A lysine sat on a loop of the anti-sigma factor antagonist from Pelagibacter, a positive charge beside a greasy patch of leucine and phenylalanine. That loop and the nearby helices formed the site for a 126-residue nanobody, which a script mutated one design at a time. Every structure and outcome here was predicted by a model, and none was tested in the lab.

The target sequence: MSYPEKTENDVLIITANGEIDLENSGGLREQIASALDANTAVSIIMSDVAYIDSSGVAALIESKQRAGEGGKEFKIIKPSEAVLSVIKLAKLDSFFDIEN

The starting nanobody: QVQLVESGGGLVQAGGSLRLSCAASGNIYSLNVMGWYRQTPGSQRELVATIVNFRSPAAGNTNYVDSVKGRFTISGDNAKNTVYLQMSSLKPEDTAVYYCNLVNLGGRRGEIYDYWGQGTQVTVSS

Predicted complex (target, then binder):
Amino acid sequence: MSYPEKTENDVLIITANGEIDLENSGGLREQIASALDANTAVSIIMSDVAYIDSSGVAALIESKQRAGEGGKEFKIIKPSEAVLSVIKLAKLDSFFDIEN
Amino acid sequence: QVQLVESGGGLVQAGGSLRLSCAASGNIYSLNVMGWYRQTPGSQRELVATIVNFRSPAAGNTNYVDSVKGRFTISGDNAKNTVYLQMSSLKPEDTAVYYCNLVNLGGRRGEIYDYWGQGTQVTVSS
């Protein structure tokens, strides 16, 4: 399954929701990878993400690294408290490009 | 468990250089974040630099606090589970205890494990 996508101002925006864990983090990683292949800028809105674990964080790390390899932009937009807390616990809050 | 051993601190004149090393041993996951933090008395630890270790060291795996950009370089040797902080153009305000940190990511239940070294003193005299 994939999250909704929409293009605004030349940015491909993915709107994530629910829980992101081992069951679906691979699908998220693949969706972002495909978006980065076809676009120069991708953002993920995470305001409706109720839970994320280290497997979800790993997918976000891979996405940032893939964007960097291609000279492309990857942003996290409006992360929920749950998402932001886990990113901070992982010491990645300065690694990601986060827009509140 | 994970042990972190820092080395390379000391006294140096302003404008000088030091190289810190942090050797990690124990159960280190293939996806981990290592970094350097510093602390002066009465303050909280502050980020200096991080490096994300995952698969291959792609561009953009490092991050720096603005005050050290262009002067400090973090690098890693994955074969040795070691990270380095090359500090150049040192200033008195860089004086602090420097701590190594490692975060293991990708535990089976999604756990995140966080480890700290005991710190090494860096003193920059004017």

Residues are numbered sequentially along each chain, not by an antibody scheme. At the start, the nanobody's CDR3 lay across target S54, L89, A90 and K91, the lysine, which formed a salt bridge with binder D114. CDR1 and CDR2 reached the target's L92, F95 and the helix carrying E62, Q65 and E69. Each design was built on, and compared with, the best one so far: the working design.

The first mutation, M34→V, changed a CDR1 residue that had no lasting contact with the target. Predicted affinity was higher, and this became the working design. The valine made no lasting contact either, but binder N63 now met target F95 and binder N101 met target K91, while a few other contacts dropped away. Any benefit was probably indirect, perhaps through the seating of the loops.

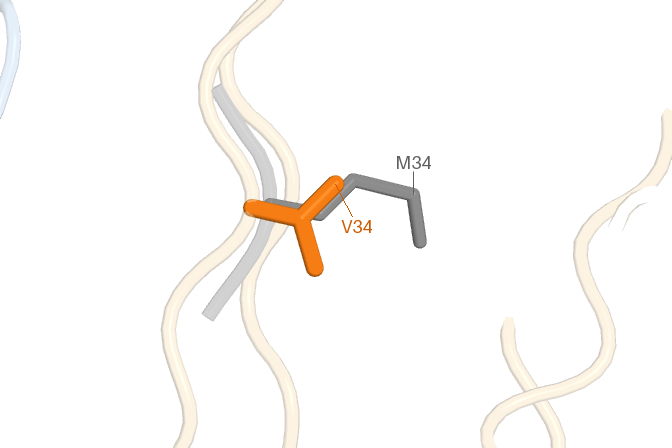
M34→V, with the old side chain in gray and the new one in orange; target residues, blue in these close-ups, are too distant to appear here. Only one of the repeated predictions is pictured each time, with dashes for its possible hydrogen bonds; the text counts only contacts that most of the models share.

Next came two CDR2 mutations, V52→I and A58→G. Binder V52 had rested against target I61 and F95, while binder A58 only grazed target Q65 and E69. The pair made a poorer predicted binder. Isoleucine added target L92 to its contacts, glycine held on to nothing, and binder N63 left target F95. Crowding or a looser loop could have been responsible, but the two mutations could not be separated.

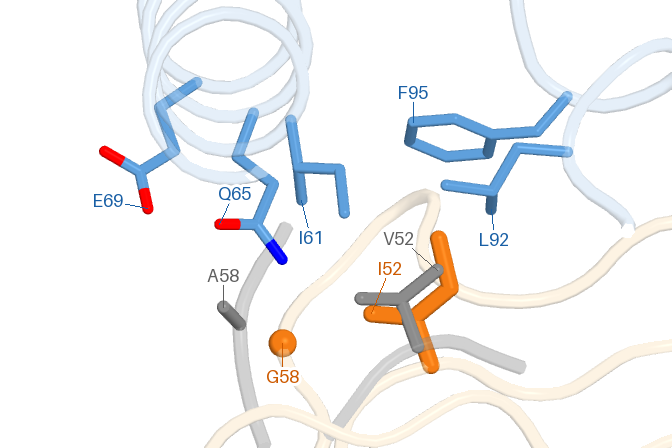
V52→I and A58→G, with target I61, Q65, E69, L92 and F95.

V52→Q put an amide in place of the same valine, beside target I61 and F95. The calculation strongly disfavored it, and the nanobody could no longer be placed reliably. A polar group was probably a poor match for those hydrophobic neighbors.

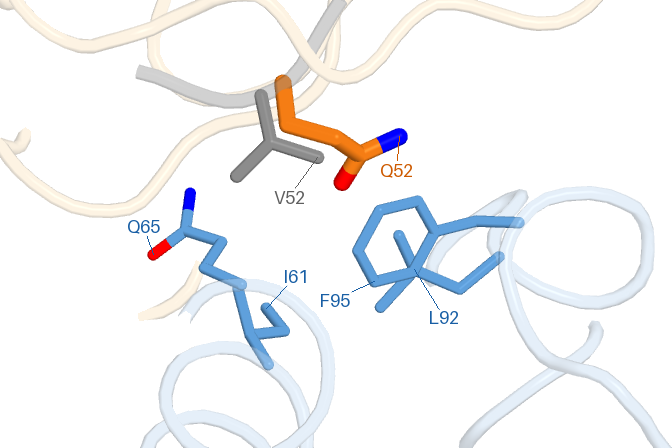
V52→Q, with target I61, Q65, L92 and F95.

In CDR1, L31→Q and V33→R replaced residues that touched target A58 and L92, respectively. Predicted affinity was essentially unchanged, and neither was kept. The glutamine also reached target E62, and the arginine hydrogen-bonded to the backbone of target K91 while staying against L92. These gains may have been offset by lost packing elsewhere, on target I61 and F95.

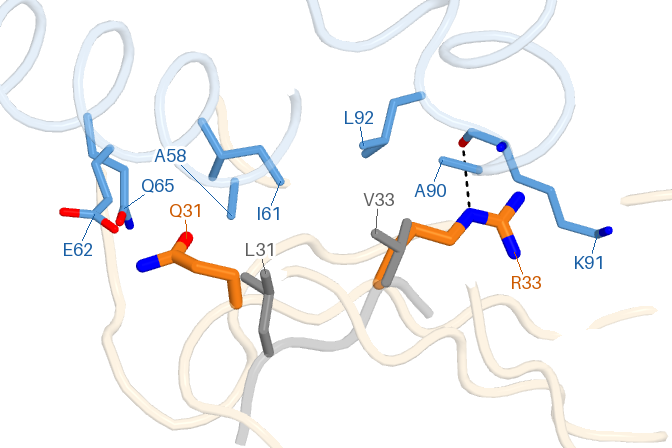
L31→Q and V33→R, with target residues including A58, E62, K91 and L92.

I112→E introduced a charge where CDR3 leaned on target L89 and A90. This was a much poorer predicted binder, with no trustworthy binding geometry. The likely cost was stripping water from a carboxylate that had only nonpolar side chains for company.

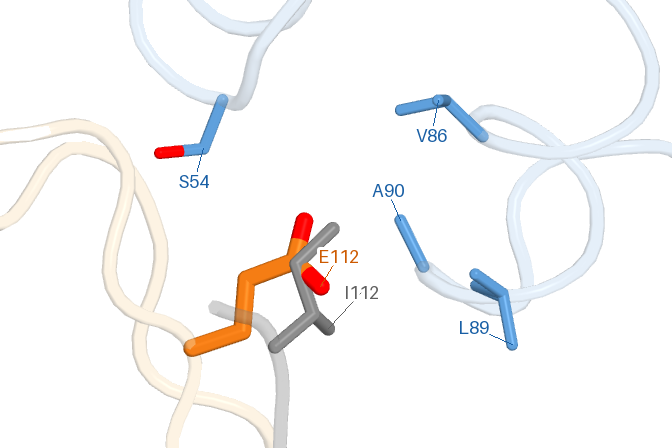
I112→E, with target S54, V86, L89 and A90.

A58→R lengthened the binder alanine that had brushed target Q65 and E69. The calculation favored it, and it joined V34 in the working design. The arginine made a hydrogen bond to target Q65 and a salt bridge with E69, and farther off, binder R109 picked up target V86. A long, positive side chain apparently spanned the gap to this acidic helix face.

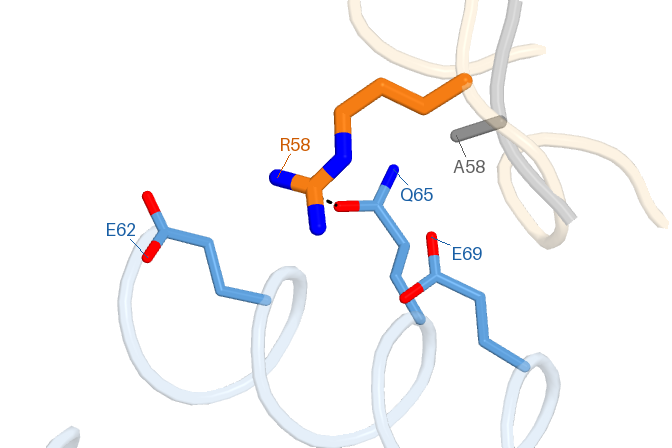
A58→R, with target E62, Q65 and E69.

L31→N altered the CDR1 leucine, which by then lay against target S54 and A58. Predicted affinity was lower. Asparagine still touched target A58 and gained a hydrogen bond to E62, but the binder lost contacts from N63 to target F95 and from R109 to target V86. The new bond seemingly did not repay the lost packing.

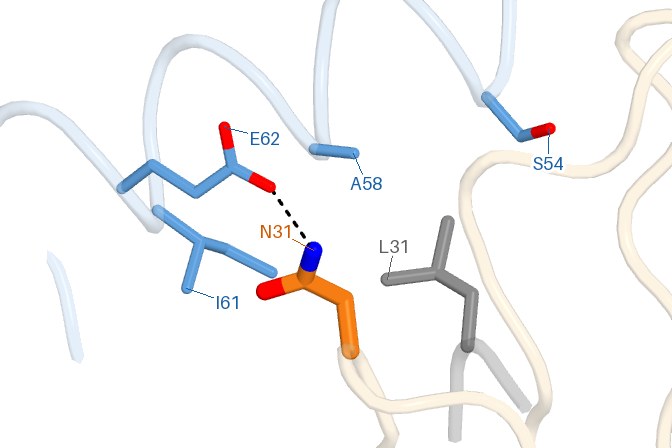
L31→N, with target S54, A58, I61 and E62.

V33→Q replaced the binder valine sitting on target L92, and predicted affinity was far lower. Yet the glutamine kept that contact and hydrogen-bonded to the backbone of target A90 and K91. The contacts did not explain the drop, especially as arginine had been tolerated here alongside L31→Q.

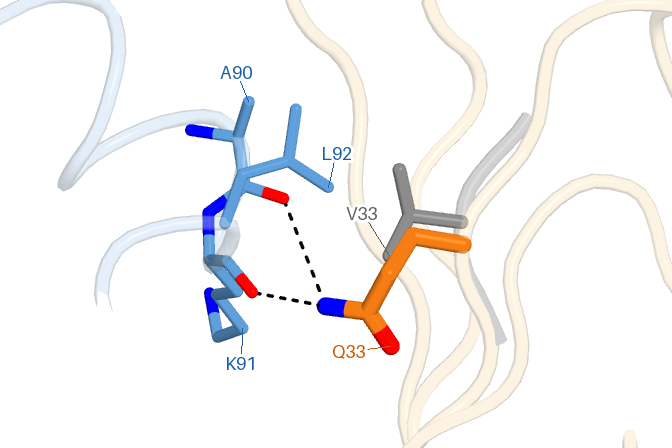
V33→Q, with target A90, K91 and L92.

L31→N then returned with P57→S, pairing the leucine on target S54 and A58 with a CDR2 proline that had no regular partner. This design was heavily disfavored. The nanobody shifted, the asparagine only skimmed target A58 and E62, and the serine found no partner. Since L31→N alone had cost less, removing the proline's stiffness may have added to the damage.

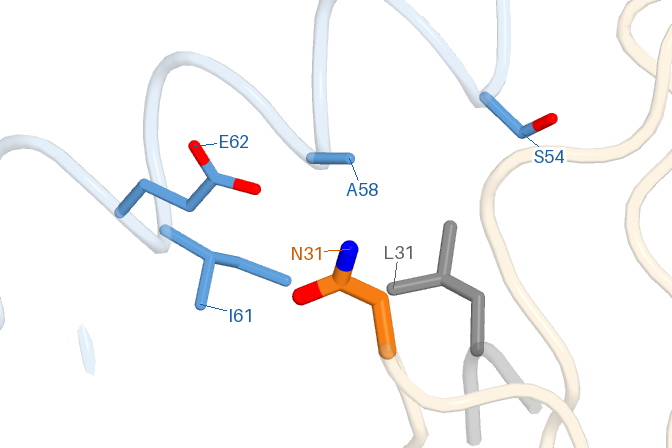
The L31→N mutation of this pair, with target S54, A58, I61 and E62.

N101→D turned a CDR3 amide resting against target K91 into an acid. The result was a poorer predicted binder, even though a salt bridge to the lysine formed. Binder D114 had paired with that lysine from the start, so a second acid may have brought more desolvation and repulsion than attraction.

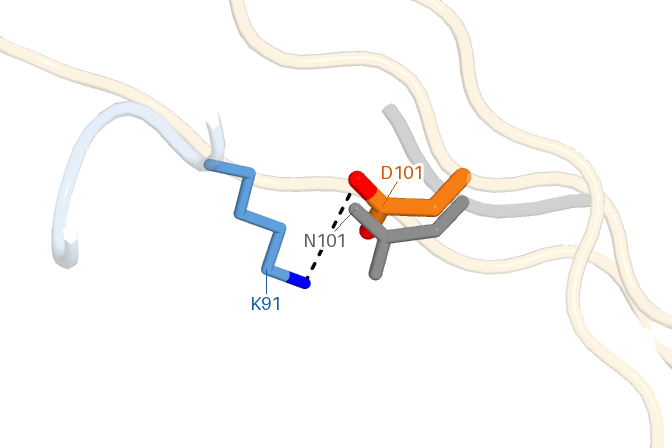
N101→D, with target K91.

L31→I moved only the branch point of the side chain touching target S54 and A58. The calculation disfavored it. Isoleucine held target A58 but lost S54, and the binder's N63 and R109 again left target F95 and V86. Leucine's shape seemed to matter as well as its greasiness.

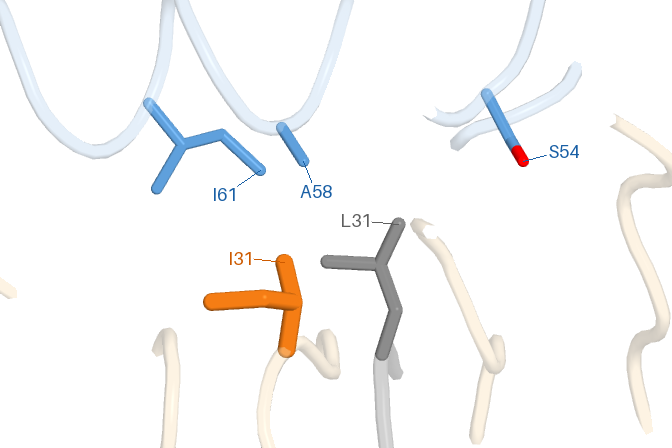
L31→I, with target S54, A58 and I61.

G106→D and G107→T gave side chains to two CDR3 glycines whose backbones hydrogen-bonded to target S54. Predicted affinity was higher, and both entered the working design. Binder D106 kept its backbone bond, while T107 settled against target S55 instead. Binder L31 gained target I61 and binder R58 added a salt bridge to target E62, though a few CDR3 contacts were lost. A less floppy loop may have seated the nanobody better, but neither mutation could be credited alone.

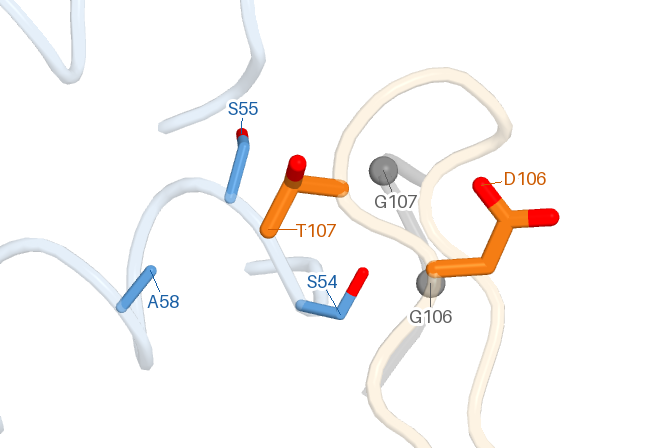
G106→D and G107→T, with the old binder laid onto the new pose beside target S54, S55 and A58.

R108→P changed a CDR3 arginine that had only a glancing contact with target L22. It made a far poorer predicted binder. Proline had no stable contact, binder L105 came off target S54 and V57, and binder T107 left target S55. Despite new backbone hydrogen bonds to target S54, the ring probably forced the loop into a less suitable shape.

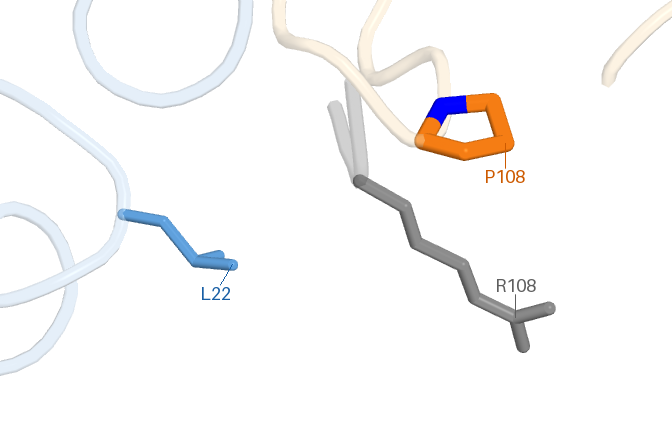
R108→P, with target L22.

R108→K swapped the same arginine, at the edge of target L22, for another positive residue. The calculation had no real preference, so arginine stayed. Lysine grazed that leucine just as lightly, and presumably preserved the loop's shape along with its charge.

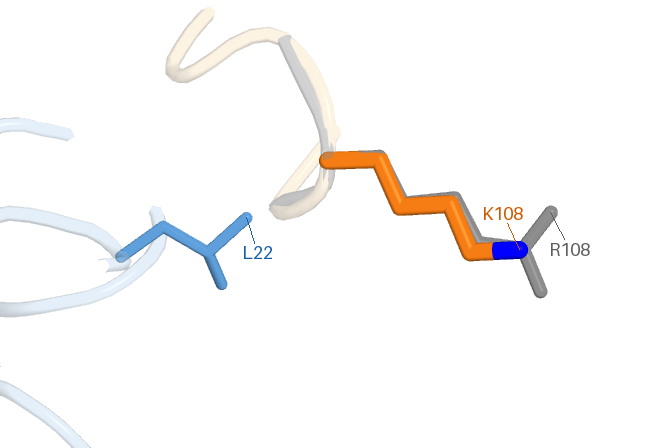
R108→K, with target L22.

D106→Q removed the charge from the binder residue whose backbone bonded to target S54. Predicted affinity held about level, and aspartate was retained. Glutamine made the same backbone bond, which suggested that the charge mattered little here.

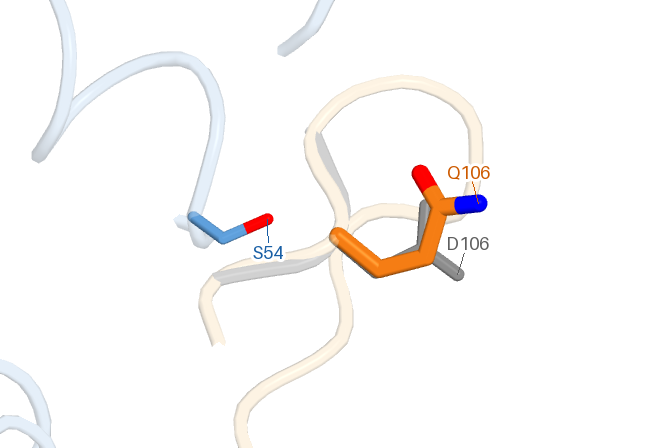
D106→Q, with target S54.

V52→E placed an acid where the CDR2 valine touched target F95. Predicted affinity was much lower. Glutamate stayed against the ring and hydrogen-bonded to target Q65, but binder R58 lost its salt bridge to target E62. As with glutamine, a polar tip probably suited this hydrophobic spot poorly.

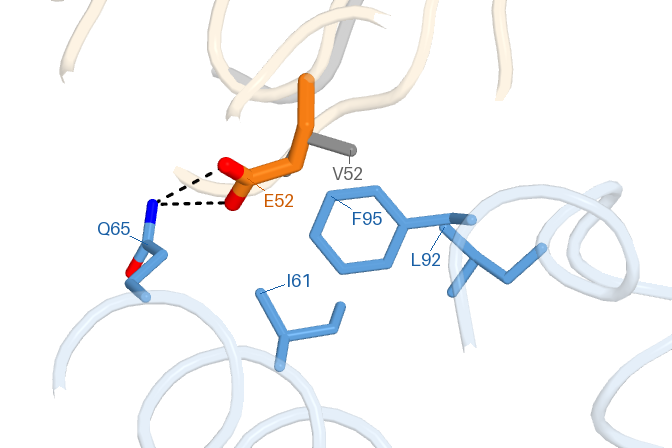
V52→E, with target I61, Q65, L92 and F95.

The best design overall carried M34→V, A58→R, G106→D and G107→T. It was a far better predicted binder than the starting nanobody, and its interface was modelled with confidence.

The final sequence: QVQLVESGGGLVQAGGSLRLSCAASGNIYSLNVVGWYRQTPGSQRELVATIVNFRSPRAGNTNYVDSVKGRFTISGDNAKNTVYLQMSSLKPEDTAVYYCNLVNLDTRRGEIYDYWGQGTQVTVSS

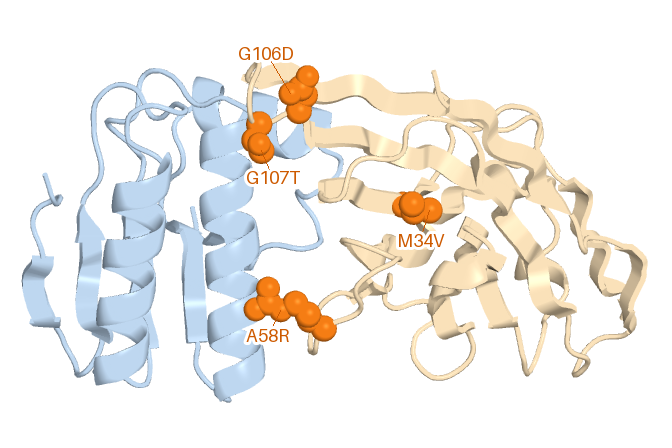
The final complex, with the target in pale blue, the nanobody in pale orange and the side chains that differ from the start as orange spheres.

Against this target, the predictions favored a hydrophobic center with charged partners around it. The center was binder L31 on target A58 and I61, binder V33 on target L92, binder V52 on target F95, and binder I112 on target L89 and A90. Around it, they favored a long, positive side chain at binder position 58, facing target E62, Q65 and E69. Binder D114 paired with target K91, and binder V103 and L105 added packing, though none of these was varied.

Near target S54, the calculation favored a CDR3 that offered backbone hydrogen bonds and had side chains in place of the glycine pair at 106 and 107. It accepted aspartate or glutamine at binder 106 and arginine or lysine at 108, and preferred valine to methionine at 34. It disfavored polar side chains at binder 52, an acid at 101 or 112, glutamine at 33, asparagine or isoleucine at 31, and proline at 108. Above all, the predictions gave little reward for trading a well-fitted hydrophobic side chain for an extra hydrogen bond.